Biochemist: The site on this exported protein from Bordetella, possibly just one domain of it, mixes strands with loops and greasy side chains with polar groups. How does an antibody cover such a surface while repaying the polar groups for the water they lose? Here are the sequences.

Target: MLRPIATALFAMAALPAQSDPISIKPGQAAVLVSYYELRGCQALAAPRLRLTQTATLGKATVVGSKHTISASGHCGHINAPVAQVIYRADKTGRERISWETRFQTRGRAPETGSADIIVLP

Starting antibody Fv: VH: QVQLVQSGAEVKKPGSSVKVSCKASGYTFTDHSMHWVRQAPGQGLEWIGVISPYSGKTAYNQKFKGRATITADKSTSTAYMELSSLRSEDTAVYYCARARVDKTQVIFLLDVWGQGTLVTVSS VL: QIQLTQSPSSLSASVGDRVTITCSASSSLIQIYWYQQKPGKAPKAWIYKSFNLESGVPSRFSGSGSGTDYTLTISSLQPEDFATYYCQQIDGGDWTFGGGTKVEIK

Predicted starting complex, target first:
Amino acid sequence: MLRPIATALFAMAALPAQSDPISIKPGQAAVLVSYYELRGCQALAAPRLRLTQTATLGKATVVGSKHTISASGHCGHINAPVAQVIYRADKTGRERISWETRFQTRGRAPETGSADIIVLP
Amino acid sequence: QVQLVQSGAEVKKPGSSVKVSCKASGYTFTDHSMHWVRQAPGQGLEWIGVISPYSGKTAYNQKFKGRATITADKSTSTAYMELSSLRSEDTAVYYCARARVDKTQVIFLLDVWGQGTLVTVSS
Amino acid sequence: QIQLTQSPSSLSASVGDRVTITCSASSSLIQIYWYQQKPGKAPKAWIYKSFNLESGVPSRFSGSGSGTDYTLTISSLQPEDFATYYCQQIDGGDWTFGGGTKVEIK
Repeated sequence: MLRPIATALFAMAALPAQSDPISIKPGQAAVLVSYYELRGCQALAAPRLRLTQTATLGKATVVGSKHTISASGHCGHINAPVAQVIYRADKTGRERISWETRFQTRGRAPETGSADIIVLP
Repeated sequence: QVQLVQSGAEVKKPGSSVKVSCKASGYTFTDHSMHWVRQAPGQGLEWIGVISPYSGKTAYNQKFKGRATITADKSTSTAYMELSSLRSEDTAVYYCARARVDKTQVIFLLDVWGQGTLVTVSS
Repeated sequence: QIQLTQSPSSLSASVGDRVTITCSASSSLIQIYWYQQKPGKAPKAWIYKSFNLESGVPSRFSGSGSGTDYTLTISSLQPEDFATYYCQQIDGGDWTFGGGTKVEIK
């Protein structure tokens, strides 16, 4: 018996969009994404972030830190290494920042991410 | 439909205790932490504490340590918050709220809230 | 414990106005969250991870900021935006809310 899967495809296409631009002014900074990774309830090293399209109207950097997070499921609060992409605006205009995320969990495929930035006068 | 339904309003005398229930439906109860937040009349939101329903592990705002007890019953998918030694300052709406889960990204969002339970403490 | 200071505590504005609400932290945060609350109702998740709109939140809303200073902006205020807005963070296991900003329509 043949069943169309159009509803699943449509739902997935709607979910990953962080399509709204981030509005920011020169001299301000924004955290575009913050990643962590667990095995069970044990924190692993943060996923590796690599910029694939960097800033031209400012500066994008990958930084590491450690934070207390509310871990998924039954783990409660844990301290975990966190990897972030931070954008610091300098010049007005529009641009896109893109990155690849490589996970510590073996066999987990890398993911790509992006953010649209509007730097207002 | 993810839903949190709380027990009804209560009127209490100073020095007594109150226990508010929060029944979860539409999701796996043990997959999300449950938080309790209160709001005094005309005031802002105040975090009380959290429970992991899977493990029973709790954490509390220091202001409420010794007076608040948060529990969960996996078999009924129900969380409870008990506040003892009530004072007039404890008059508030008490909310349960579910934490959003993301296995990869840092998220500190309370994405589903109960309707609230008014607790009035008066002589 | 980190303190969140929202400013202003209340404001009145006309339909179509640009409204900006600030949330300042006593120490640096990795991100912040926003909730909308209408009178007599539970808060609703509104903006997560500083910039991301919850499903159903109109595109006139946006979030910005990093470190200690964050904003929620409504680009063109609508009558349905009358509400109180709360910022929220977590540090060291303690969840802290700002004092709220009440937005009233003139």

Structural biologist: All the structures and binding outcomes here are computed predictions, with no measurement behind them. H: and L: mark the antibody's heavy and light chains, and unprefixed residues belong to the target. Numbering runs sequentially along each chain rather than by an antibody scheme.

Biochemist: Which way does binding move with H:F108N?

Structural biologist: Upward: predicted binding improves. In CDR-H3, H:Phe108 rests against Ile69 and Ser70, whereas asparagine hydrogen-bonds to the Ser70 backbone. An amide probably suits that polar main chain better than a ring that can only cover it. This mutant becomes the best design so far.

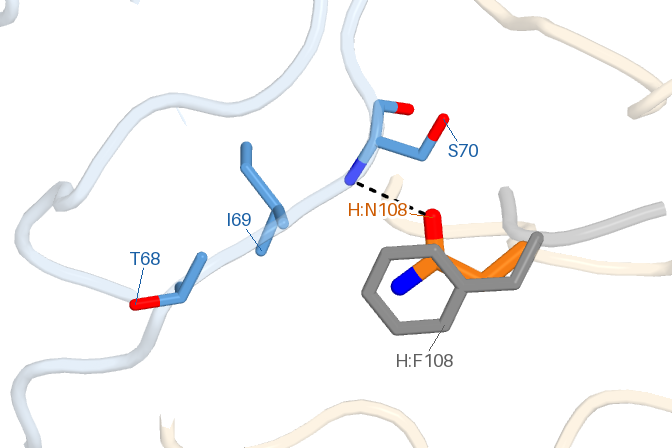
H:F108N beside Thr68, Ile69 and Ser70, with the old side chain gray, the new one orange and target residues blue. Only one of the repeated predictions is pictured each time, with dashes for its possible hydrogen bonds; the text follows the consensus of the predictions, so the two can differ.

Biochemist: Any benefit from adding H:V101D/H:T104H?

Structural biologist: None, it's a large predicted liability. Both swaps are in CDR-H3. H:Val101 lies against Ala71 and Ser72, while aspartate only grazes Ser72. H:His104 keeps the main-chain bond with Tyr36 but trades contact with Phe103 for packing and a hydrogen bond with Arg108. The backbone of H:Asp102 also loses its bond to Tyr36. Lost nonpolar contact may be the cost, though neither swap is isolated. Both are dropped.

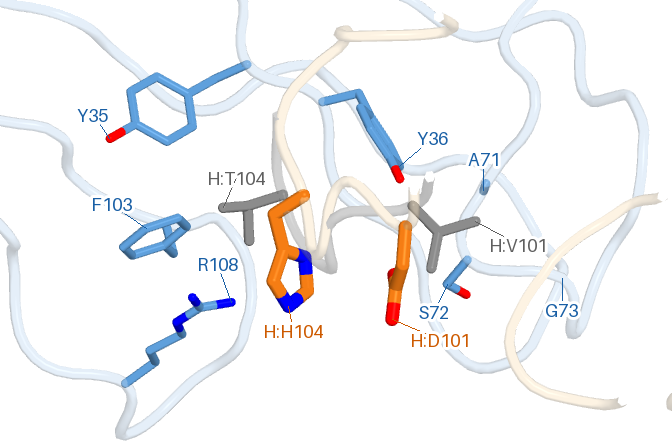
H:V101D/H:T104H with Tyr36, Ala71, Ser72, Phe103 and Arg108.

Biochemist: Is H:S55N/H:D102H an improvement over the best design so far?

Structural biologist: Yes, a predicted improvement. In CDR-H2, H:Ser55 has no lasting contact, and asparagine just brushes His74. Position H:102 bonds to Tyr36 through its backbone with either side chain. Elsewhere, L:Phe51 gains contact with Leu32, and L:Ile90 with Thr68. These small changes don't clearly explain the gain or say which swap earns it. Both carry forward.

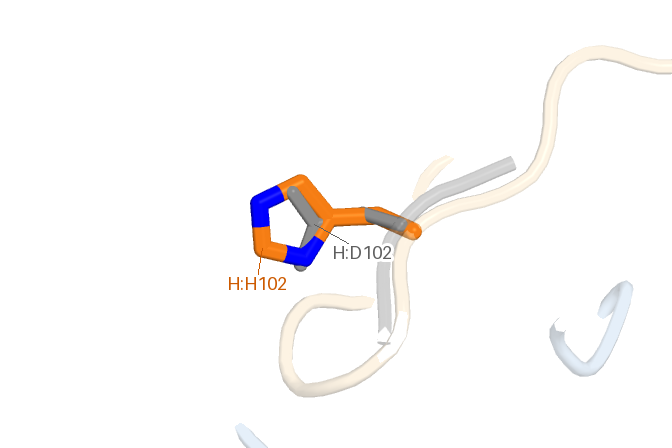
The H:D102H swap, with no target residue near enough to draw.

Biochemist: Does H:T104I/L:I30F weaken or strengthen the association?

Structural biologist: It weakens the modelled association greatly. H:Ile104 retains the Tyr36 backbone bond and Phe103 contact, and adds Tyr35. In CDR-L1, L:Phe30 still meets His67 and Gln84, but loses the isoleucine's Val82 contact and backbone bond to Gln84. H:Lys103 also comes near Arg108. Repulsion between those positive charges, or a poorly fitting ring, could contribute. Neither swap stays.

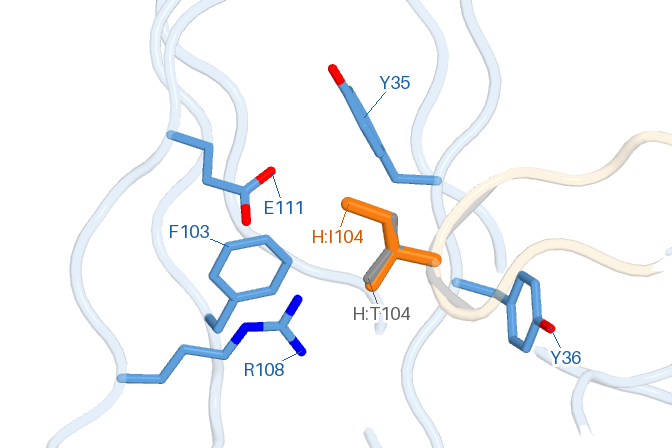
H:T104I among Tyr35, Tyr36, Phe103, Arg108 and Glu111.

Biochemist: Before I put the reversion H:N108F on the order sheet, does it hurt?

Structural biologist: Yes, predicted binding suffers badly. In the best design so far, H:Asn108 bonds to the backbones of Thr68 and Ser70 and to the Ser70 side chain. Phenylalanine sits against Ile69 and Ser70 but cannot supply those bonds, and L:Phe51 loses Val31 and Leu32. That supports a need for a polar partner here, so asparagine stays.

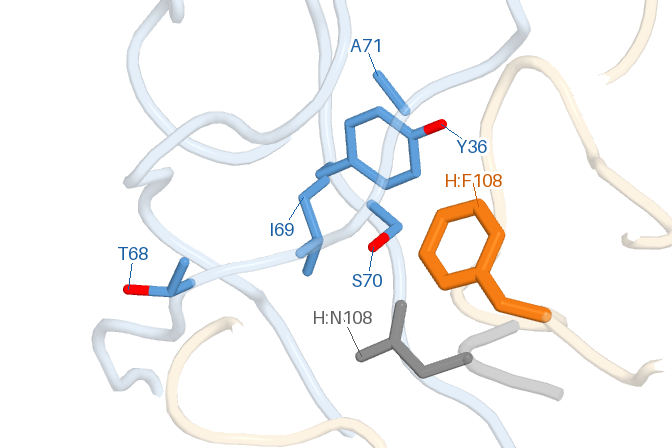
H:N108F next to Thr68, Ile69, Ser70 and Ala71.

Biochemist: How would you describe the impact of H:V106I?

Structural biologist: Strongly negative, by the prediction. H:Val106 in CDR-H3 pairs its backbone with Ser34 and nestles against Ser34, Ile69 and Val82. Isoleucine keeps all that and reaches Tyr36, but H:Gln105 loses Val33, H:Asn108 loses Ile69, and L:Phe51 loses Ala30. I infer a space so snug that an extra carbon disturbs the neighbours. Valine stays.

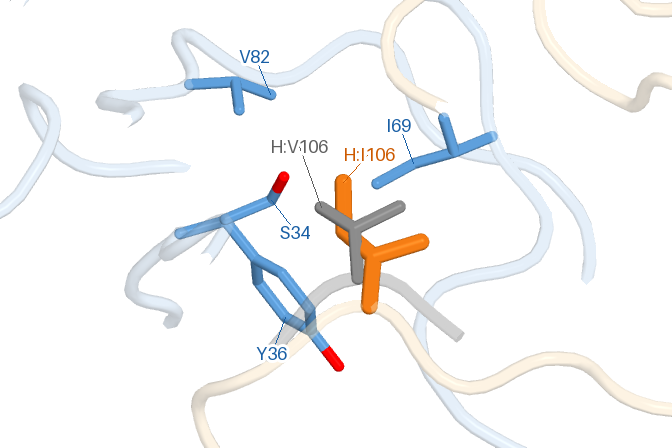
H:V106I with Ser34, Tyr36, Ile69 and Val82.

Biochemist: And the direction for H:V106Y?

Structural biologist: Downward: computed binding deteriorates sharply. Tyrosine touches Tyr36 and Ile69 but gives up Val82 and Ser34, including the main-chain bond. The ring seems too bulky to let the backbones pair, and the mutant is set aside.

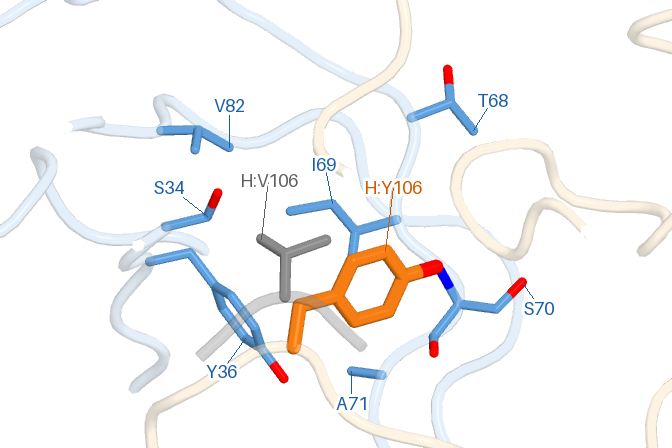
H:V106Y with Ser34, Tyr36, Ile69, Val82 and nearby target residues.

Biochemist: Does H:T104Y/L:D91L bring any benefit?

Structural biologist: No, it's predicted to be a liability. H:Tyr104 keeps the threonine's contacts, adds packing with Tyr35 and Glu111, and hydrogen-bonds to Glu111. In CDR-L3, leucine loses the light touch of L:Asp91 on His67 and Thr68. Meanwhile L:Ile30 parts from Gln84, and L:Gln31 loses its bond to Ser34. The light-chain losses may outweigh the additions, but I can't blame either swap alone. Neither is kept.

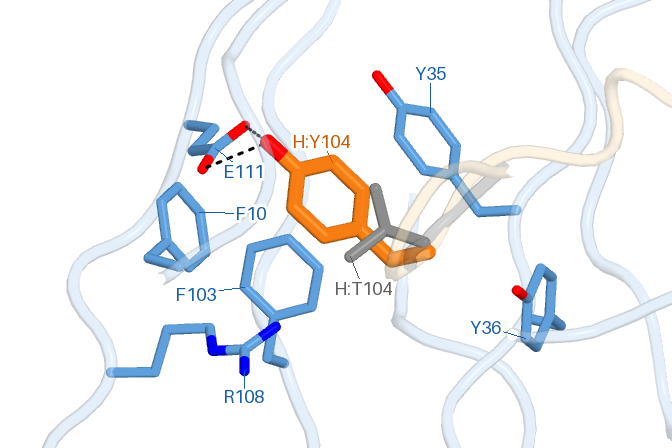
H:T104Y near Tyr35, Tyr36, Phe103 and Glu111.

Biochemist: Does H:D31L/L:F51L improve on the best design so far?

Structural biologist: No, it's a predicted step backward. In CDR-H1, H:Leu31 settles against Gly73, which aspartate only skims. In CDR-L2, L:Phe51 covers a hydrophobic patch of Ile22, Ala30, Val31 and Leu32, while leucine reaches only Ile22 and Ala30. L:Ile90 also loses Thr68. The contacts don't settle which swap is responsible, and both are discarded.

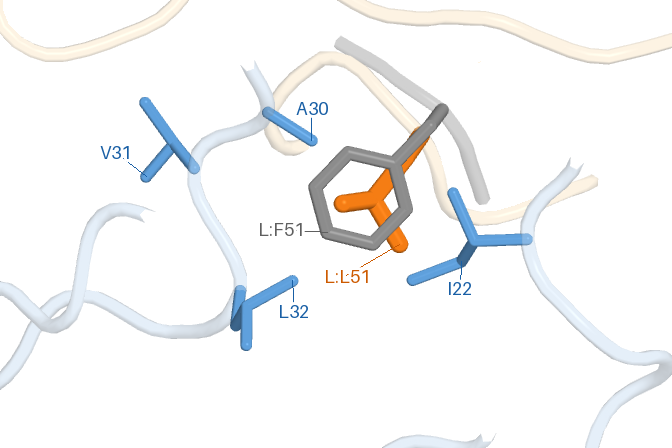
L:F51L facing Ile22, Ala30, Val31 and Leu32.

Biochemist: Is the association stronger or weaker with H:S52L/L:L53I?

Structural biologist: Much weaker, as modelled. H:Ser52 in CDR-H2 lightly touches His74 and Gly76, and leucine presses against Gly76. In CDR-L2, isoleucine loses the faint contact of L:Leu53 with Asp20. L:Trp95 gains His77, while L:Ile90 loses Thr68. H:Leu52 might crowd the target's loop, but the contacts hardly explain so large a drop. The pair is left out.

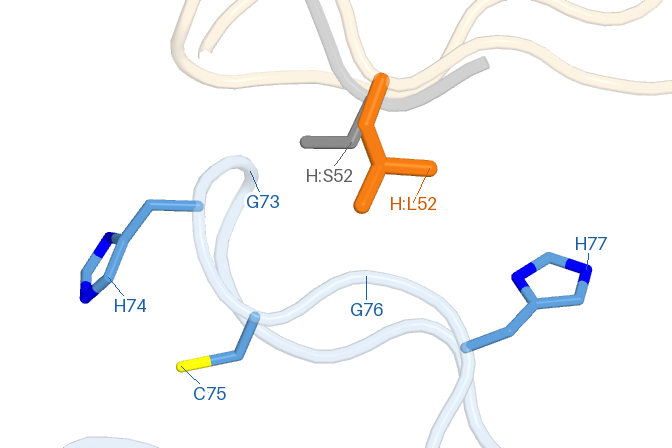
H:S52L by the target loop from Gly73 to His77.

Biochemist: If I order H:V101Y/H:V106P, should I expect binding to suffer?

Structural biologist: Yes, the expected loss is large. H:Tyr101 keeps Ser72 but loses Ala71. H:Pro106 picks up Tyr36 but loses Val82 and the main-chain bond with Ser34. Nearby, H:Thr104, H:Gln105 and H:Asn108 all shed packing contacts. Proline has no backbone NH to donate, so disrupted pairing is plausible, although the tyrosine may contribute. Both valines stay.

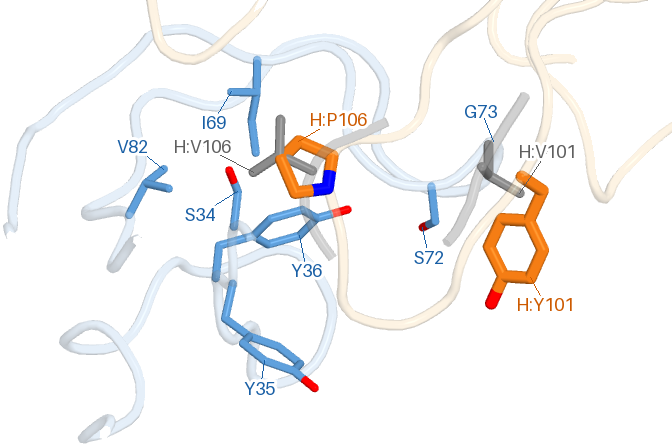
H:V101Y/H:V106P with Ser34, Tyr36, Ile69, Ser72 and Val82.

Biochemist: What impact does H:N108P have?

Structural biologist: Very negative, most likely, going by the prediction. No reliable bound arrangement emerges, so I can't describe new contacts. Proline lacks the amide that bonds to Thr68 and Ser70, and it may also distort CDR-H3. Asparagine remains.

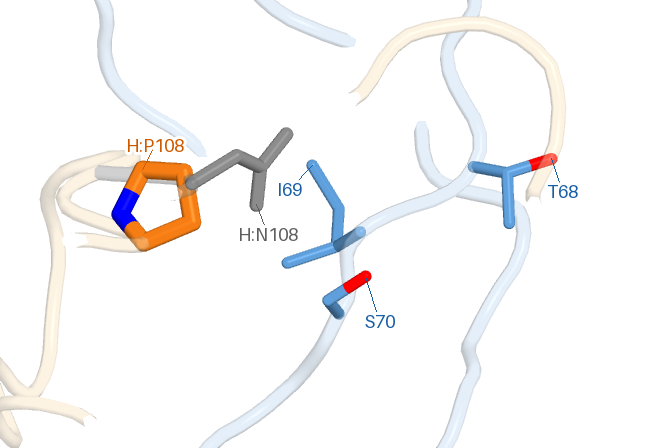
H:N108P alongside Thr68, Ile69 and Ser70.

Biochemist: Does binding go up or down with L:F51V?

Structural biologist: Neither: predicted binding is about the same. Valine keeps Ile22 and Ala30 and gives up Val31 and Leu32, so the ring's longer reach appears dispensable. Leucine loses those same contacts, which makes them a poor explanation for the H:D31L/L:F51L result. With no gain, phenylalanine stays.

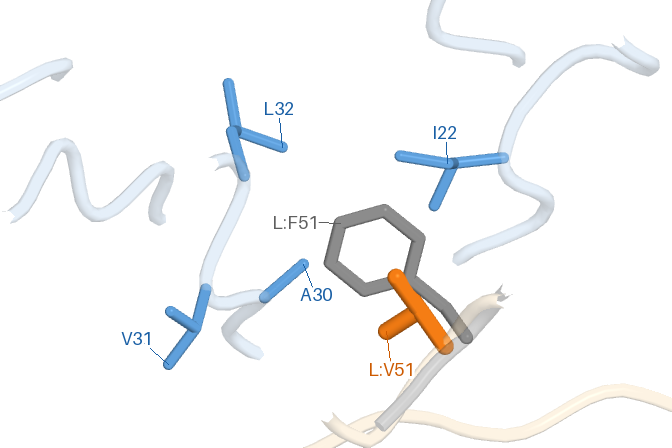
L:F51V facing Ile22, Ala30, Val31 and Leu32.

Biochemist: Any binding benefit from L:I90S?

Structural biologist: Yes, a predicted benefit. L:Ile90 in CDR-L3 leans on Thr68, whereas serine only grazes His67 and Thr68. The gains are in the heavy chain: H:His35 hydrogen-bonds to Ser70, and H:Ala99 packs against it. H:Val101 shifts from Ser72 to Gly73, H:Asn108 loses Ile69, and L:Arg18 no longer sits near the like-charged Lys25. Perhaps the smaller side chain lets the antibody settle more favorably. The swap carries forward.

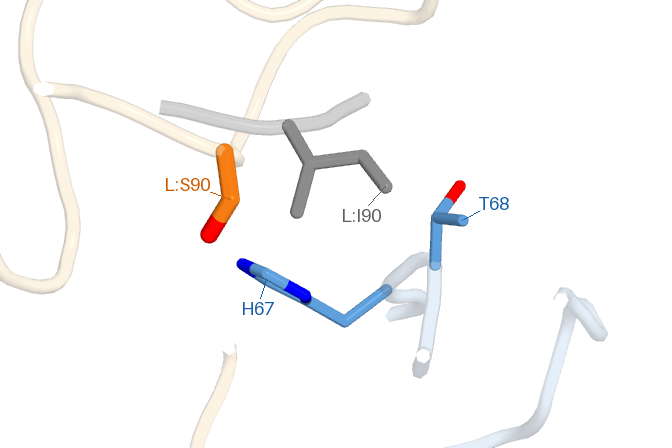
L:I90S beside His67 and Thr68.

Biochemist: Is L:I30R an improvement on that?

Structural biologist: No, it's predicted to be on par. L:Ile30 lies against His67 and Gln84. Arginine keeps His67, exchanges Gln84 for Val31, and hydrogen-bonds to Ser65 and the Lys66 backbone, while H:Val106 loses Val82. The new bonds may merely offset lost packing and the cost of desolvating a charge. Isoleucine stays.

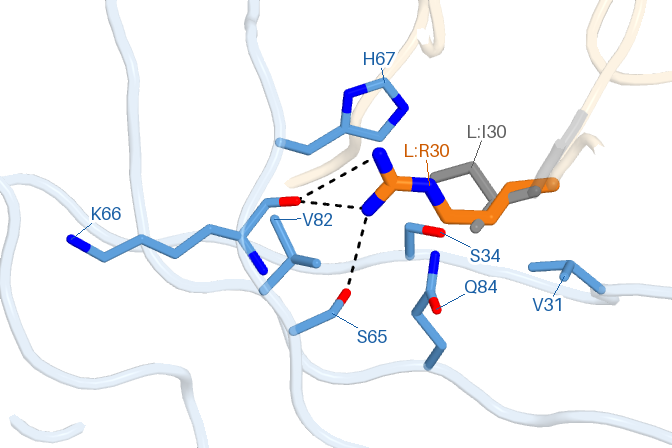
L:I30R with Val31, Ser65, Lys66, His67 and Gln84.

Biochemist: So which design comes out best overall?

Structural biologist: The one carrying H:S55N/H:D102H/H:F108N/L:I90S. It is predicted to bind far better than the start, and its interface is modelled with confidence.

Its sequence is: VH: QVQLVQSGAEVKKPGSSVKVSCKASGYTFTDHSMHWVRQAPGQGLEWIGVISPYNGKTAYNQKFKGRATITADKSTSTAYMELSSLRSEDTAVYYCARARVHKTQVINLLDVWGQGTLVTVSS VL: QIQLTQSPSSLSASVGDRVTITCSASSSLIQIYWYQQKPGKAPKAWIYKSFNLESGVPSRFSGSGSGTDYTLTISSLQPEDFATYYCQQSDGGDWTFGGGTKVEIK

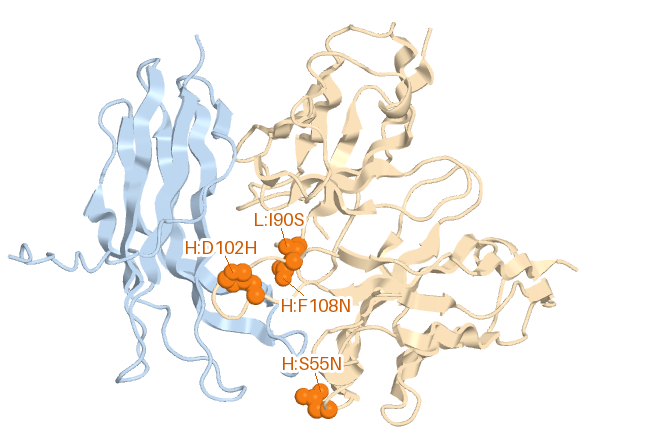
The whole final complex, with the target pale blue, the antibody pale orange and the side chains changed from the start as orange spheres.

Biochemist: What does this target want from a binder?

Structural biologist: The predictions favor a CDR-H3 that satisfies the target's main chain. H:Thr104 and H:Val106 pair their backbones with Tyr36 and Ser34, while the amide of H:Asn108 bonds to the backbones of Thr68 and Ser70. The clearest preferences are for that small polar side chain at H:108 and compact, nonpolar valine at H:106. Serine also beats isoleucine at L:90, and H:Asn55 with H:His102 is favored as a pair.

Around that core, CDR-H2 meets His74 and His77, and L:Trp95 covers Ser70 and His77. There is some latitude at L:51, where either phenylalanine or valine serves the hydrophobic patch, and at L:30, which accepts isoleucine or arginine.

The predictions argue against phenylalanine or proline at H:108 and added bulk at H:106. Replacing H:Ser52, H:Val101 or H:Thr104, or putting proline at H:106, also looks risky, though that evidence comes only from paired swaps.